A lysine in a charged, glycine-containing loop was the most distinctive residue of this site. It belonged to a catechol 2,3-dioxygenase-like lactoylglutathione lyase family enzyme from Pseudonocardiaceae, and the sequence used may be a single domain of it.

Target sequence: MASGVRIELTAIDCPNPRELAEFYGRLLGWQLIKGREDFLALYDDDGVARLGFQRVQDYRPPTWPTGERPQMLHLDLRVDDLDAEHERTLACGAVVLGEVQGSSKKGWRVYADPAGHPFCLIAD

The lysine was Lys34. Just after it came Gly35, Arg36, Glu37 and Asp38, so both signs of charge sat within a few residues. Ile33 lay on one side of this stretch, and a strand carrying Phe39, Ala41 and Tyr43 on the other, which put greasy and aromatic surface beside the charge.

The binder was an antibody Fv, one heavy-chain and one light-chain variable domain, each numbered sequentially from its first residue.

Starting design, heavy chain then light chain: VH: EVQLVESGGGLVQPGGSLRLSCAASGFTISSYDMHWVRQAPGKGLEWVASIYVSSGSTSYADSVKGRFTISADTSKNTAYLQMNSLRAEDTAVYYCAREIESTRYNHGLGADYWGQGTLVTVSS VL: DIQMTQSPSSLSASVGDRVTITCRASQSVLIFLAWYQQKPGKAPKLLIYSASKLASGVPSRFSGSRSGTDFTLTISSLQPEDFATYYCQQVATYVGTFGQGTKVEIK

Co-folded model of the target and the binder:
Amino acid sequence: MASGVRIELTAIDCPNPRELAEFYGRLLGWQLIKGREDFLALYDDDGVARLGFQRVQDYRPPTWPTGERPQMLHLDLRVDDLDAEHERTLACGAVVLGEVQGSSKKGWRVYADPAGHPFCLIAD
Amino acid sequence: EVQLVESGGGLVQPGGSLRLSCAASGFTISSYDMHWVRQAPGKGLEWVASIYVSSGSTSYADSVKGRFTISADTSKNTAYLQMNSLRAEDTAVYYCAREIESTRYNHGLGADYWGQGTLVTVSS
Amino acid sequence: DIQMTQSPSSLSASVGDRVTITCRASQSVLIFLAWYQQKPGKAPKLLIYSASKLASGVPSRFSGSRSGTDFTLTISSLQPEDFATYYCQQVATYVGTFGQGTKVEIK
Repeated sequence: MASGVRIELTAIDCPNPRELAEFYGRLLGWQLIKGREDFLALYDDDGVARLGFQRVQDYRPPTWPTGERPQMLHLDLRVDDLDAEHERTLACGAVVLGEVQGSSKKGWRVYADPAGHPFCLIAD
Repeated sequence: EVQLVESGGGLVQPGGSLRLSCAASGFTISSYDMHWVRQAPGKGLEWVASIYVSSGSTSYADSVKGRFTISADTSKNTAYLQMNSLRAEDTAVYYCAREIESTRYNHGLGADYWGQGTLVTVSS
Repeated sequence: DIQMTQSPSSLSASVGDRVTITCRASQSVLIFLAWYQQKPGKAPKLLIYSASKLASGVPSRFSGSRSGTDFTLTISSLQPEDFATYYCQQVATYVGTFGQGTKVEIK
């Protein structure tokens, strides 16, 4: 019997839900953001909520690559070519945290989102 | 049995004020979005205001911003609409309605229970 | 602001007819559209939410569909109790907006 439990969405803690939702909306090409001021969801083109953004009052961003608040969870976002997506990723509002590991078509690169969460673009 | 009962409507002069009440029974409003929707005589439906009762988050139609205030009292299981600076164009039947499945982000699907409406007449 | 253009504004039909009512959104609302039925002197009643899902207790002769920004409410075989005014509402934005309504009258 398959599990009766499924992932509903991933919620990301942040100081500004709208700002972060808009960043991922630009990055993923998803336009619909719905919710309340303190919790917004980003919807894919089929109308399914995929990411949530929860306001946290005492938000402190993770430190990178080490430090007081090391990374715990992060998104891996697939692309076809790391070099082809790099400038657009920065234009969406990401900050690069490192160089490509591997190659542009088979590797990864680490960025920070506007709330300081590290995330990866990956290609293979 | 879910019920919503509006009260507080009546005749008022332009520039006057009224307070509408929406008494809920058969459910607890604290975990729902509650809405006010109005209908001018012979006209269509117009959304007026909403509150997510658990957080107190509110929103208003542009036509009523700054003049109307939605609120809720969970101890009385009642939502309110305070209407100030009333104008002739505010003349309408005012309905209270409950949102389907109000959750932290899964809201705005439509209103499944409505009250009978209360008439507000603003006449010079 | 998202505008909902509903058509026709009224129609005449007979019991047993297939009735189709449309709403067009001025921009994408994905599936976030509801349909309501309202009879004279009564509050609206929810028929369809999420573009195509039947609300509880709604007869299966009612259906909803979406093509891009165009939404359709269909009554497959009109019954005497279906003579009413029908409204669409977009609920994709925090401020939901209604179409102007379609009155379905007996022929």

Structures and outcomes alike were a prediction model's presumably reasonable guesses; nothing was measured. The model did not settle on a placement for the starting design, so early contacts were uncertain.

## Heavy-chain Tyr105 to Lys

Against the target, the Tyr105 to Lys candidate was predicted to perform on par with the best design so far, which was still the starting design. The replacement was not carried forward. Position 105 sat in the third heavy-chain loop, CDR-H3. It exchanged an aromatic ring for a flexible positive charge, but neither version had a dependable placement, so the contacts could not say what either side chain did.

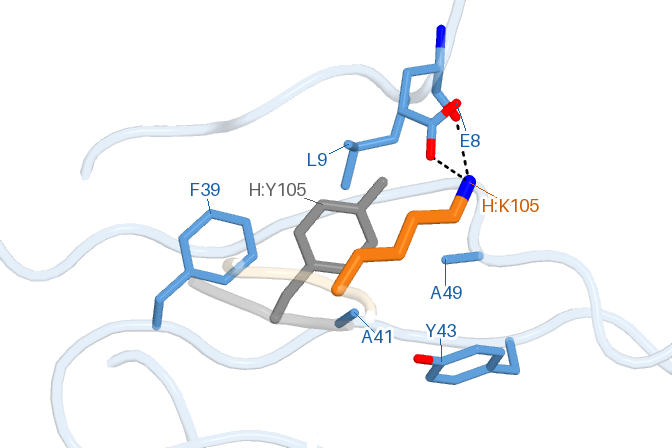
Heavy-chain Tyr105 to Lys near target residues Glu8, Leu9, Phe39, Ala41, Tyr43 and Ala49, with the old side chain in gray, the new one in orange and the target's residues in blue. The close-ups each come from a single predicted structure, whose polar contacts are dashed; a bond that most other predictions lack is treated as absent in the text.

## Light-chain Ala92 to Glu

Light-chain Ala92 to Glu: predicted binding held steady versus the best design so far, and the starting design stayed in place. This residue was in CDR-L3, the third light-chain loop. A glutamate could in principle have paired with a basic target residue such as Lys34, but again neither model was settled enough to show whether it did.

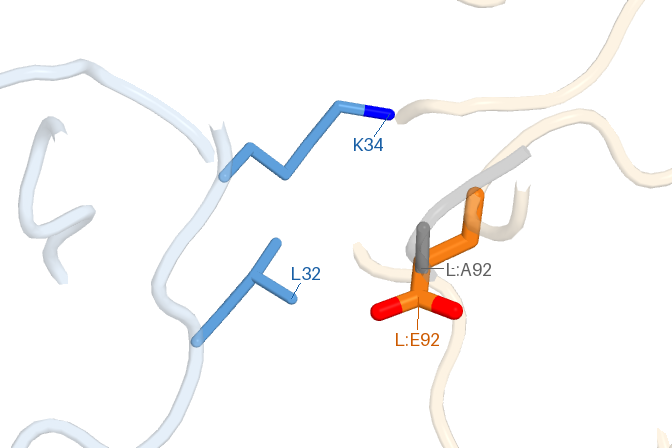
Light-chain Ala92 to Glu, shown with target residues Leu32 and Lys34.

## Heavy-chain Glu101 to Tyr

For this binder, Glu101 to Tyr in CDR-H3 was predicted to help binding, and the replacement was carried forward. It removed a negative charge and added a large aromatic side chain. The old glutamate had no reliable placement, and the new tyrosine showed no lasting contact with the target. The contacts therefore did not explain the gain.

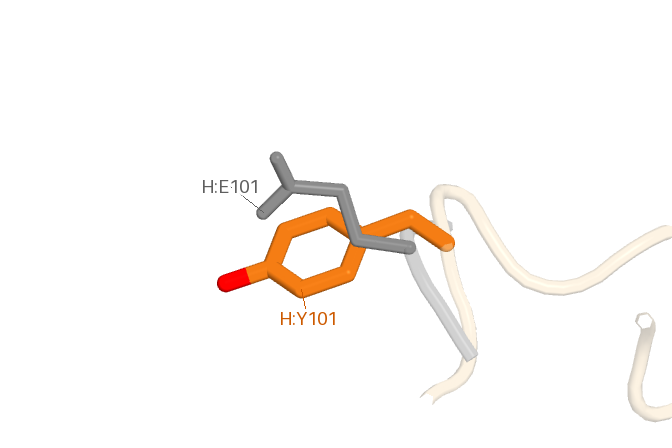
Heavy-chain Glu101 to Tyr, with no target residue close enough to be drawn.

## Light-chain Phe32 to Lys

Given Phe32 to Lys, the binder would likely bind the target far worse, so the replacement was dropped. In the best design so far, Phe32 of CDR-L1 lay against the target's Leu32, Lys34 and Tyr43. With lysine there, the model no longer gave a trustworthy placement. A likely reason was the loss of an aromatic surface, made worse by a positive charge close to the target's own Lys34.

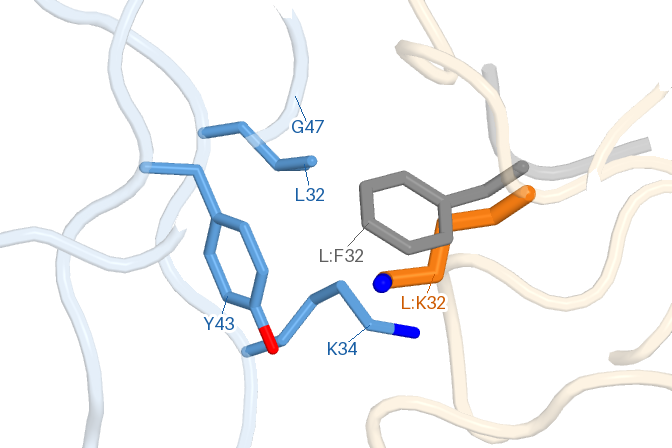
Light-chain Phe32 to Lys, the variant laid onto the earlier design's pose, with target residues Leu32, Lys34, Tyr43 and Gly47.

## Heavy-chain Gly108 to Pro

Computed for Gly108 to Pro: much tighter binding to the target. This CDR-H3 replacement was carried forward. The glycine had made only slight contact with Lys34, whereas the proline rested against both Ile33 and Lys34.

The whole pose moved as well. Heavy-chain Glu99 formed a salt bridge with Lys34, and Tyr101 settled against Lys34 and Arg36. In exchange, the backbones of Thr103 and Arg104 gave up hydrogen bonds to Arg36, and the Arg104 side chain left Phe39. Proline's stiffness may have favored the new loop shape, though the contacts alone could not prove that.

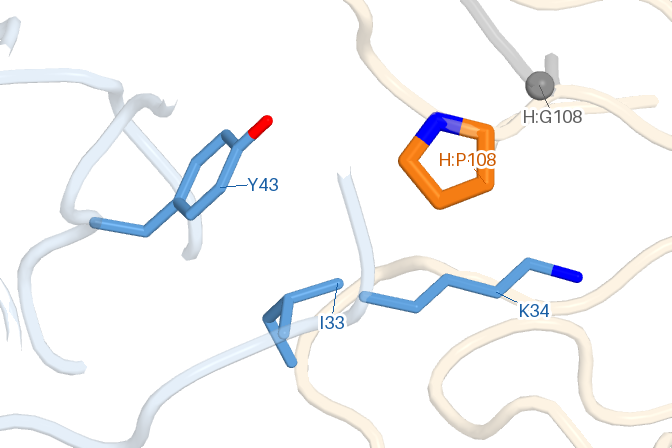
Heavy-chain Gly108 to Pro, with target residues Ile33, Lys34 and Tyr43.

## Heavy-chain Glu99 to Ile

Against the target, the Glu99 to Ile candidate was predicted to perform far worse than the best design so far, and it was set aside. Glu99, in CDR-H3, had held Lys34 through a salt bridge. Isoleucine carries no charge to replace that, and it found no stable contact of its own.

Other contacts went too: the Asp33 salt bridge with Arg36, Tyr101 against Lys34, and Pro108 against Ile33. The lost charge pairing was the likeliest root of the decline.

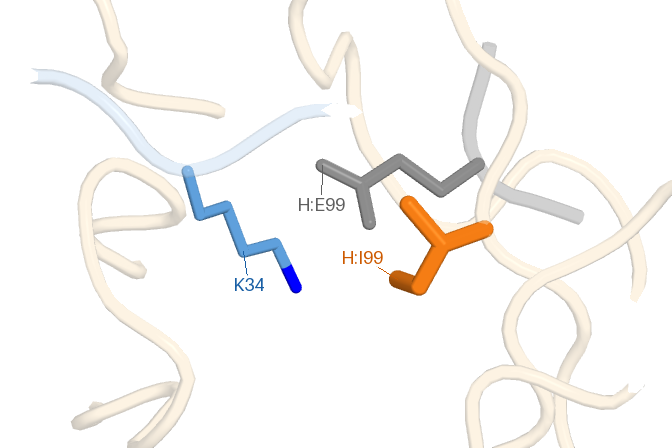
Heavy-chain Glu99 to Ile, with target residue Lys34.

## Heavy-chain Ala111 to Leu

Heavy-chain Ala111 to Leu: predicted binding held steady versus the best design so far, which remained unchanged. Neither the small alanine nor the bulkier leucine, near the end of CDR-H3, kept a lasting contact with the target. Elsewhere, heavy-chain Tyr101 no longer rested on Lys34, nor light-chain Leu30 on Gly47. Why those losses carried no predicted cost was not clear from the contacts.

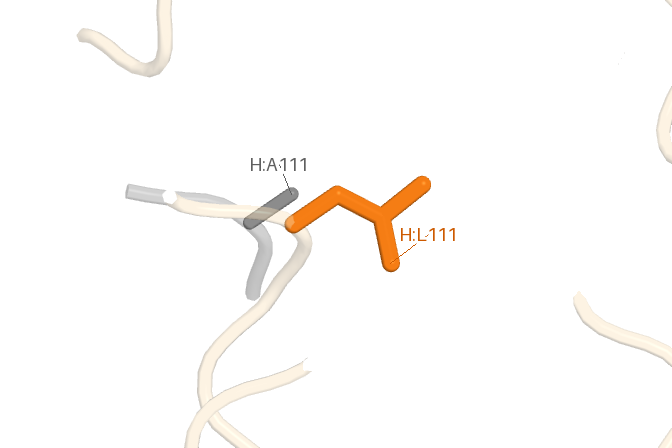
Heavy-chain Ala111 to Leu, with no target residue close enough to be drawn.

## Heavy-chain Tyr101 to Ala

For this binder, Tyr101 to Ala was predicted to hinder binding, and the replacement was not kept. The tyrosine had covered Lys34, Gly35 and Arg36; alanine reached none of them steadily.

Heavy-chain Arg104 moved onto Phe39, and Tyr105 onto Ala41 and Ala49. Meanwhile, the Asn106 side chain lost its hydrogen bonds to Asp38 and to the backbone of Phe39. The new contacts apparently did not make up for the missing aromatic surface and those hydrogen bonds.

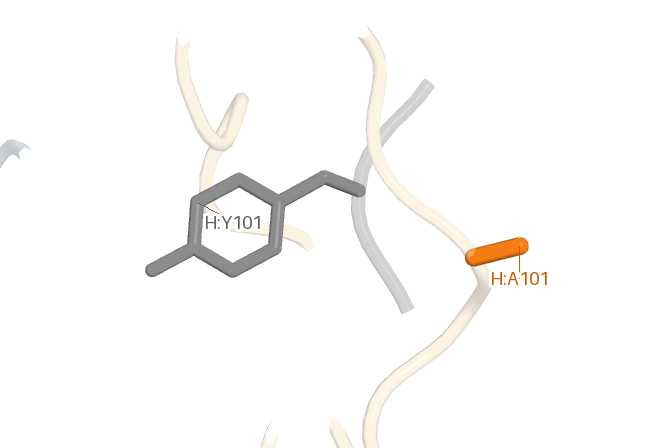
Heavy-chain Tyr101 to Ala, the old binder laid onto the new pose, with no target residue close enough to be drawn.

## Light-chain Thr93 to Leu

Given Thr93 to Leu, the binder would likely bind the target worse, and the best design so far stood. The threonine, in CDR-L3, had only grazed Lys34. Leucine grazed both Leu32 and Lys34, so its extra greasy surface gained little. At the same time, the side chain of light-chain Ser28 lost its hydrogen bond to Gln31, which may account for part of the decline.

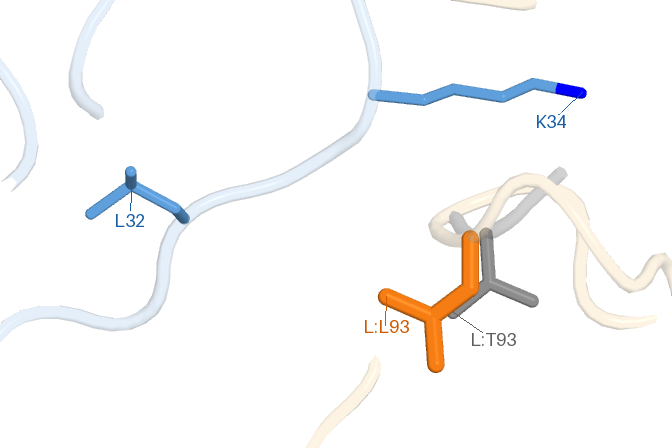
Light-chain Thr93 to Leu, with target residues Leu32 and Lys34.

## Heavy-chain Pro108 to Tyr

Computed for Pro108 to Tyr: far weaker binding to the target. Proline was retained. Where it had rested against Ile33 and Lys34, tyrosine made only a light touch on Lys34.

Heavy-chain Tyr105 gained Ala41, but Tyr101 left Lys34, the Asn106 side chain lost its hydrogen bond to the backbone of Phe39, and light-chain Ala92 came away from Ile33. The larger ring probably did not fit where the compact proline had.

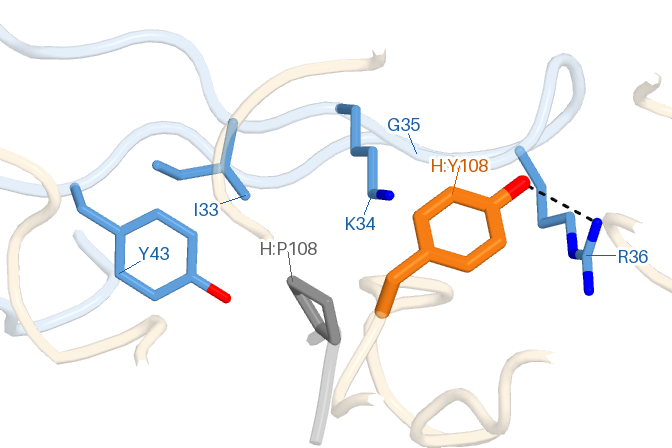
Heavy-chain Pro108 to Tyr, with target residues Ile33, Lys34, Gly35, Arg36 and Tyr43.

## Light-chain Ser28 to Gly

Against the target, the Ser28 to Gly candidate was predicted to perform worse than the best design so far, and serine stayed. Ser28, in CDR-L1, had bonded to Gln31 twice, once through its backbone and once through its side chain. Glycine kept the backbone hydrogen bond but had no hydroxyl for the other. With no other change noted, losing that polar contact was the natural explanation.

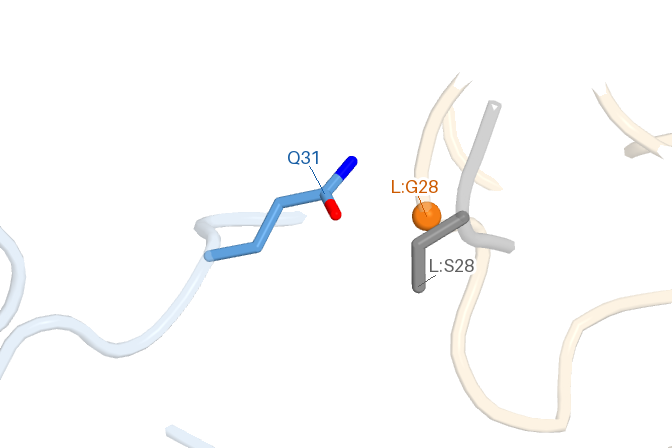
Light-chain Ser28 to Gly, with target residue Gln31.

## Heavy-chain His107 to Trp

Heavy-chain His107 to Trp: predicted binding deteriorated sharply versus the best design so far, so histidine was kept. In CDR-H3, His107 had both hydrogen-bonded to Tyr43 and stacked its bulk against it. Tryptophan is also aromatic, yet the model found no reliable placement with it. Its greater size was the probable obstacle.

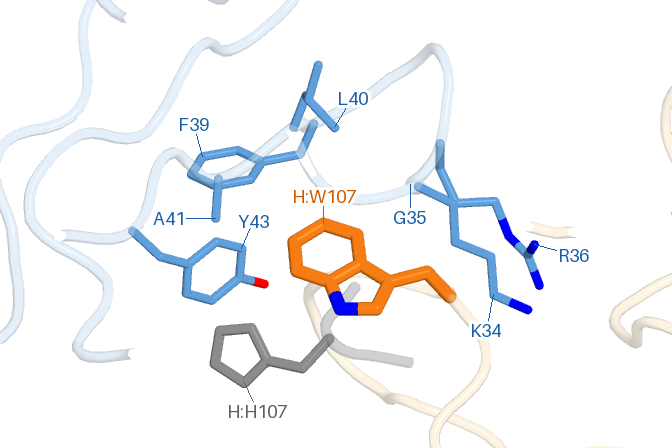
Heavy-chain His107 to Trp, the variant laid onto the earlier design's pose, with target residues Lys34, Gly35, Arg36, Phe39, Leu40, Ala41 and Tyr43.

## Light-chain Tyr94 to Lys

For this binder, Tyr94 to Lys was predicted to hinder binding severely, and the replacement was rejected. Tyr94, in CDR-L3, had lain against Lys34 while its side chain hydrogen-bonded to the backbone of Gly35. The lysine version had no dependable placement. Putting a positive charge next to Lys34 in place of an aromatic ring probably brought repulsion where there had been contact.

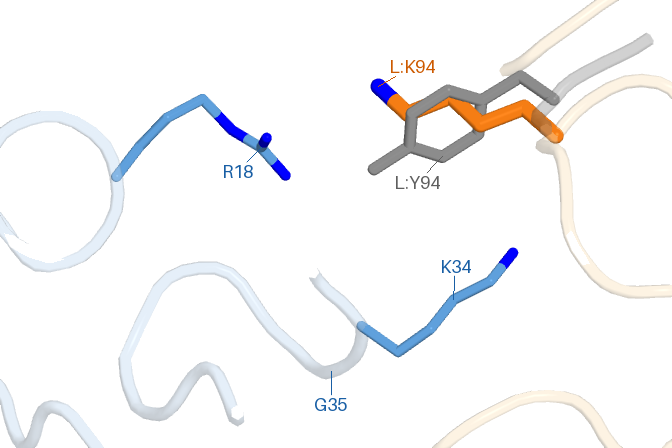
Light-chain Tyr94 to Lys, with target residues Arg18, Lys34 and Gly35.

## Heavy-chain Tyr52 to Leu

Given Tyr52 to Leu, the binder would likely bind the target better, and the replacement was carried forward. Tyr52, in CDR-H2, had rested against Arg36. Leucine, smaller and without a hydroxyl, kept no lasting contact with the target. The contacts showed a loss rather than a gain, so they left the improvement unexplained.

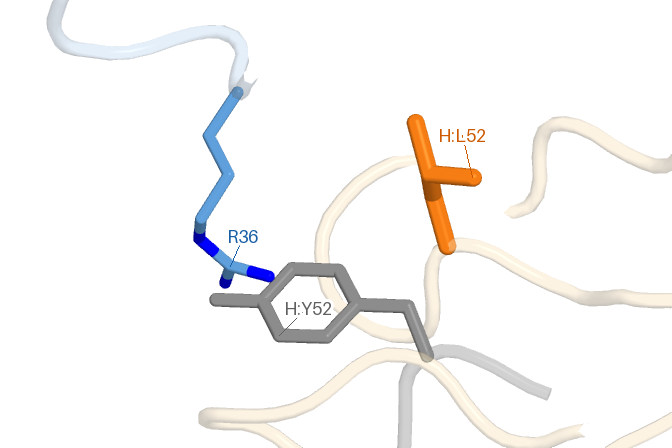
Heavy-chain Tyr52 to Leu, with target residue Arg36.

## Heavy-chain Pro108 to Phe

Computed for Pro108 to Phe: far weaker binding to the target. Proline again stayed, with its contacts to Ile33 and Lys34. Phenylalanine left the model without a reliable placement. Since this ring has no hydroxyl, the earlier tyrosine result probably owed more to size and shape than to polarity.

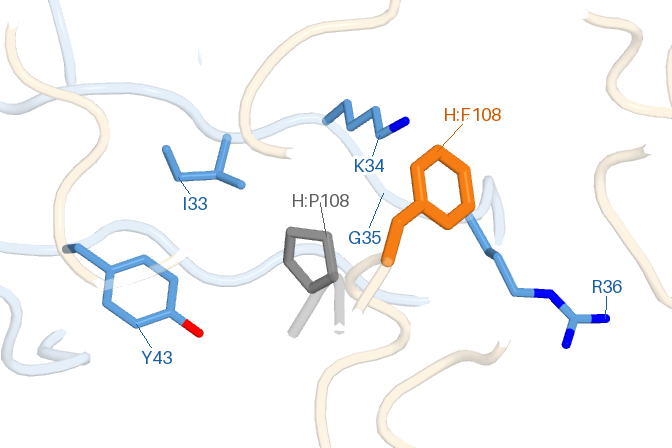
Heavy-chain Pro108 to Phe, with target residues Ile33, Lys34, Gly35, Arg36 and Tyr43.

## The final design

The overall best design carried three heavy-chain replacements: Glu101 to Tyr, Gly108 to Pro and Tyr52 to Leu. It was predicted to bind far better than the starting design, with a confidently modeled interface.

Final design, heavy chain then light chain: VH: EVQLVESGGGLVQPGGSLRLSCAASGFTISSYDMHWVRQAPGKGLEWVASILVSSGSTSYADSVKGRFTISADTSKNTAYLQMNSLRAEDTAVYYCAREIYSTRYNHPLGADYWGQGTLVTVSS VL: DIQMTQSPSSLSASVGDRVTITCRASQSVLIFLAWYQQKPGKAPKLLIYSASKLASGVPSRFSGSRSGTDFTLTISSLQPEDFATYYCQQVATYVGTFGQGTKVEIK

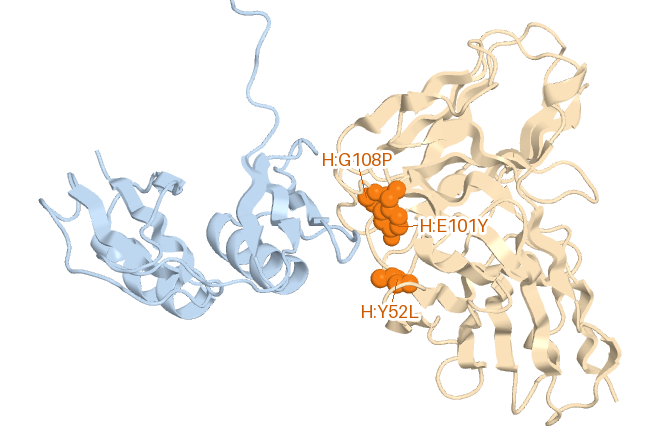
The whole final complex, with the target in pale blue, the binder in pale orange and the side chains that differ from the start as orange spheres.

## What this target wanted from a binder

The predictions favored an acid for Lys34, the role of heavy-chain Glu99; uncharged isoleucine failed there. Heavy-chain Asp33 paired similarly with Arg36 but was never varied itself.

Around those charges, they favored aromatic cover: heavy-chain Tyr101 over both glutamate and alanine, and light-chain Phe32 and Tyr94 over lysine. Extra positive charge beside Lys34 was best avoided.

Heavy-chain position 108 called for compact, rigid proline rather than glycine or a large aromatic ring. His107 suited Tyr43 better than tryptophan did, and light-chain Ser28 earned its place through its hydroxyl's bond to Gln31. At light-chain position 93, threonine was preferred to the greasier leucine.

Some lessons stayed open. Leucine was favored over tyrosine at heavy-chain position 52 without a visible reason, and position 111 tolerated either size tried. The neutral results at heavy-chain Tyr105 and light-chain Ala92 came before the pose was settled. In the final model, Tyr105 lay against Glu8, Leu9 and Phe39, and Ala92 against Ile33, so both positions deserved a fresh look before being treated as free to change.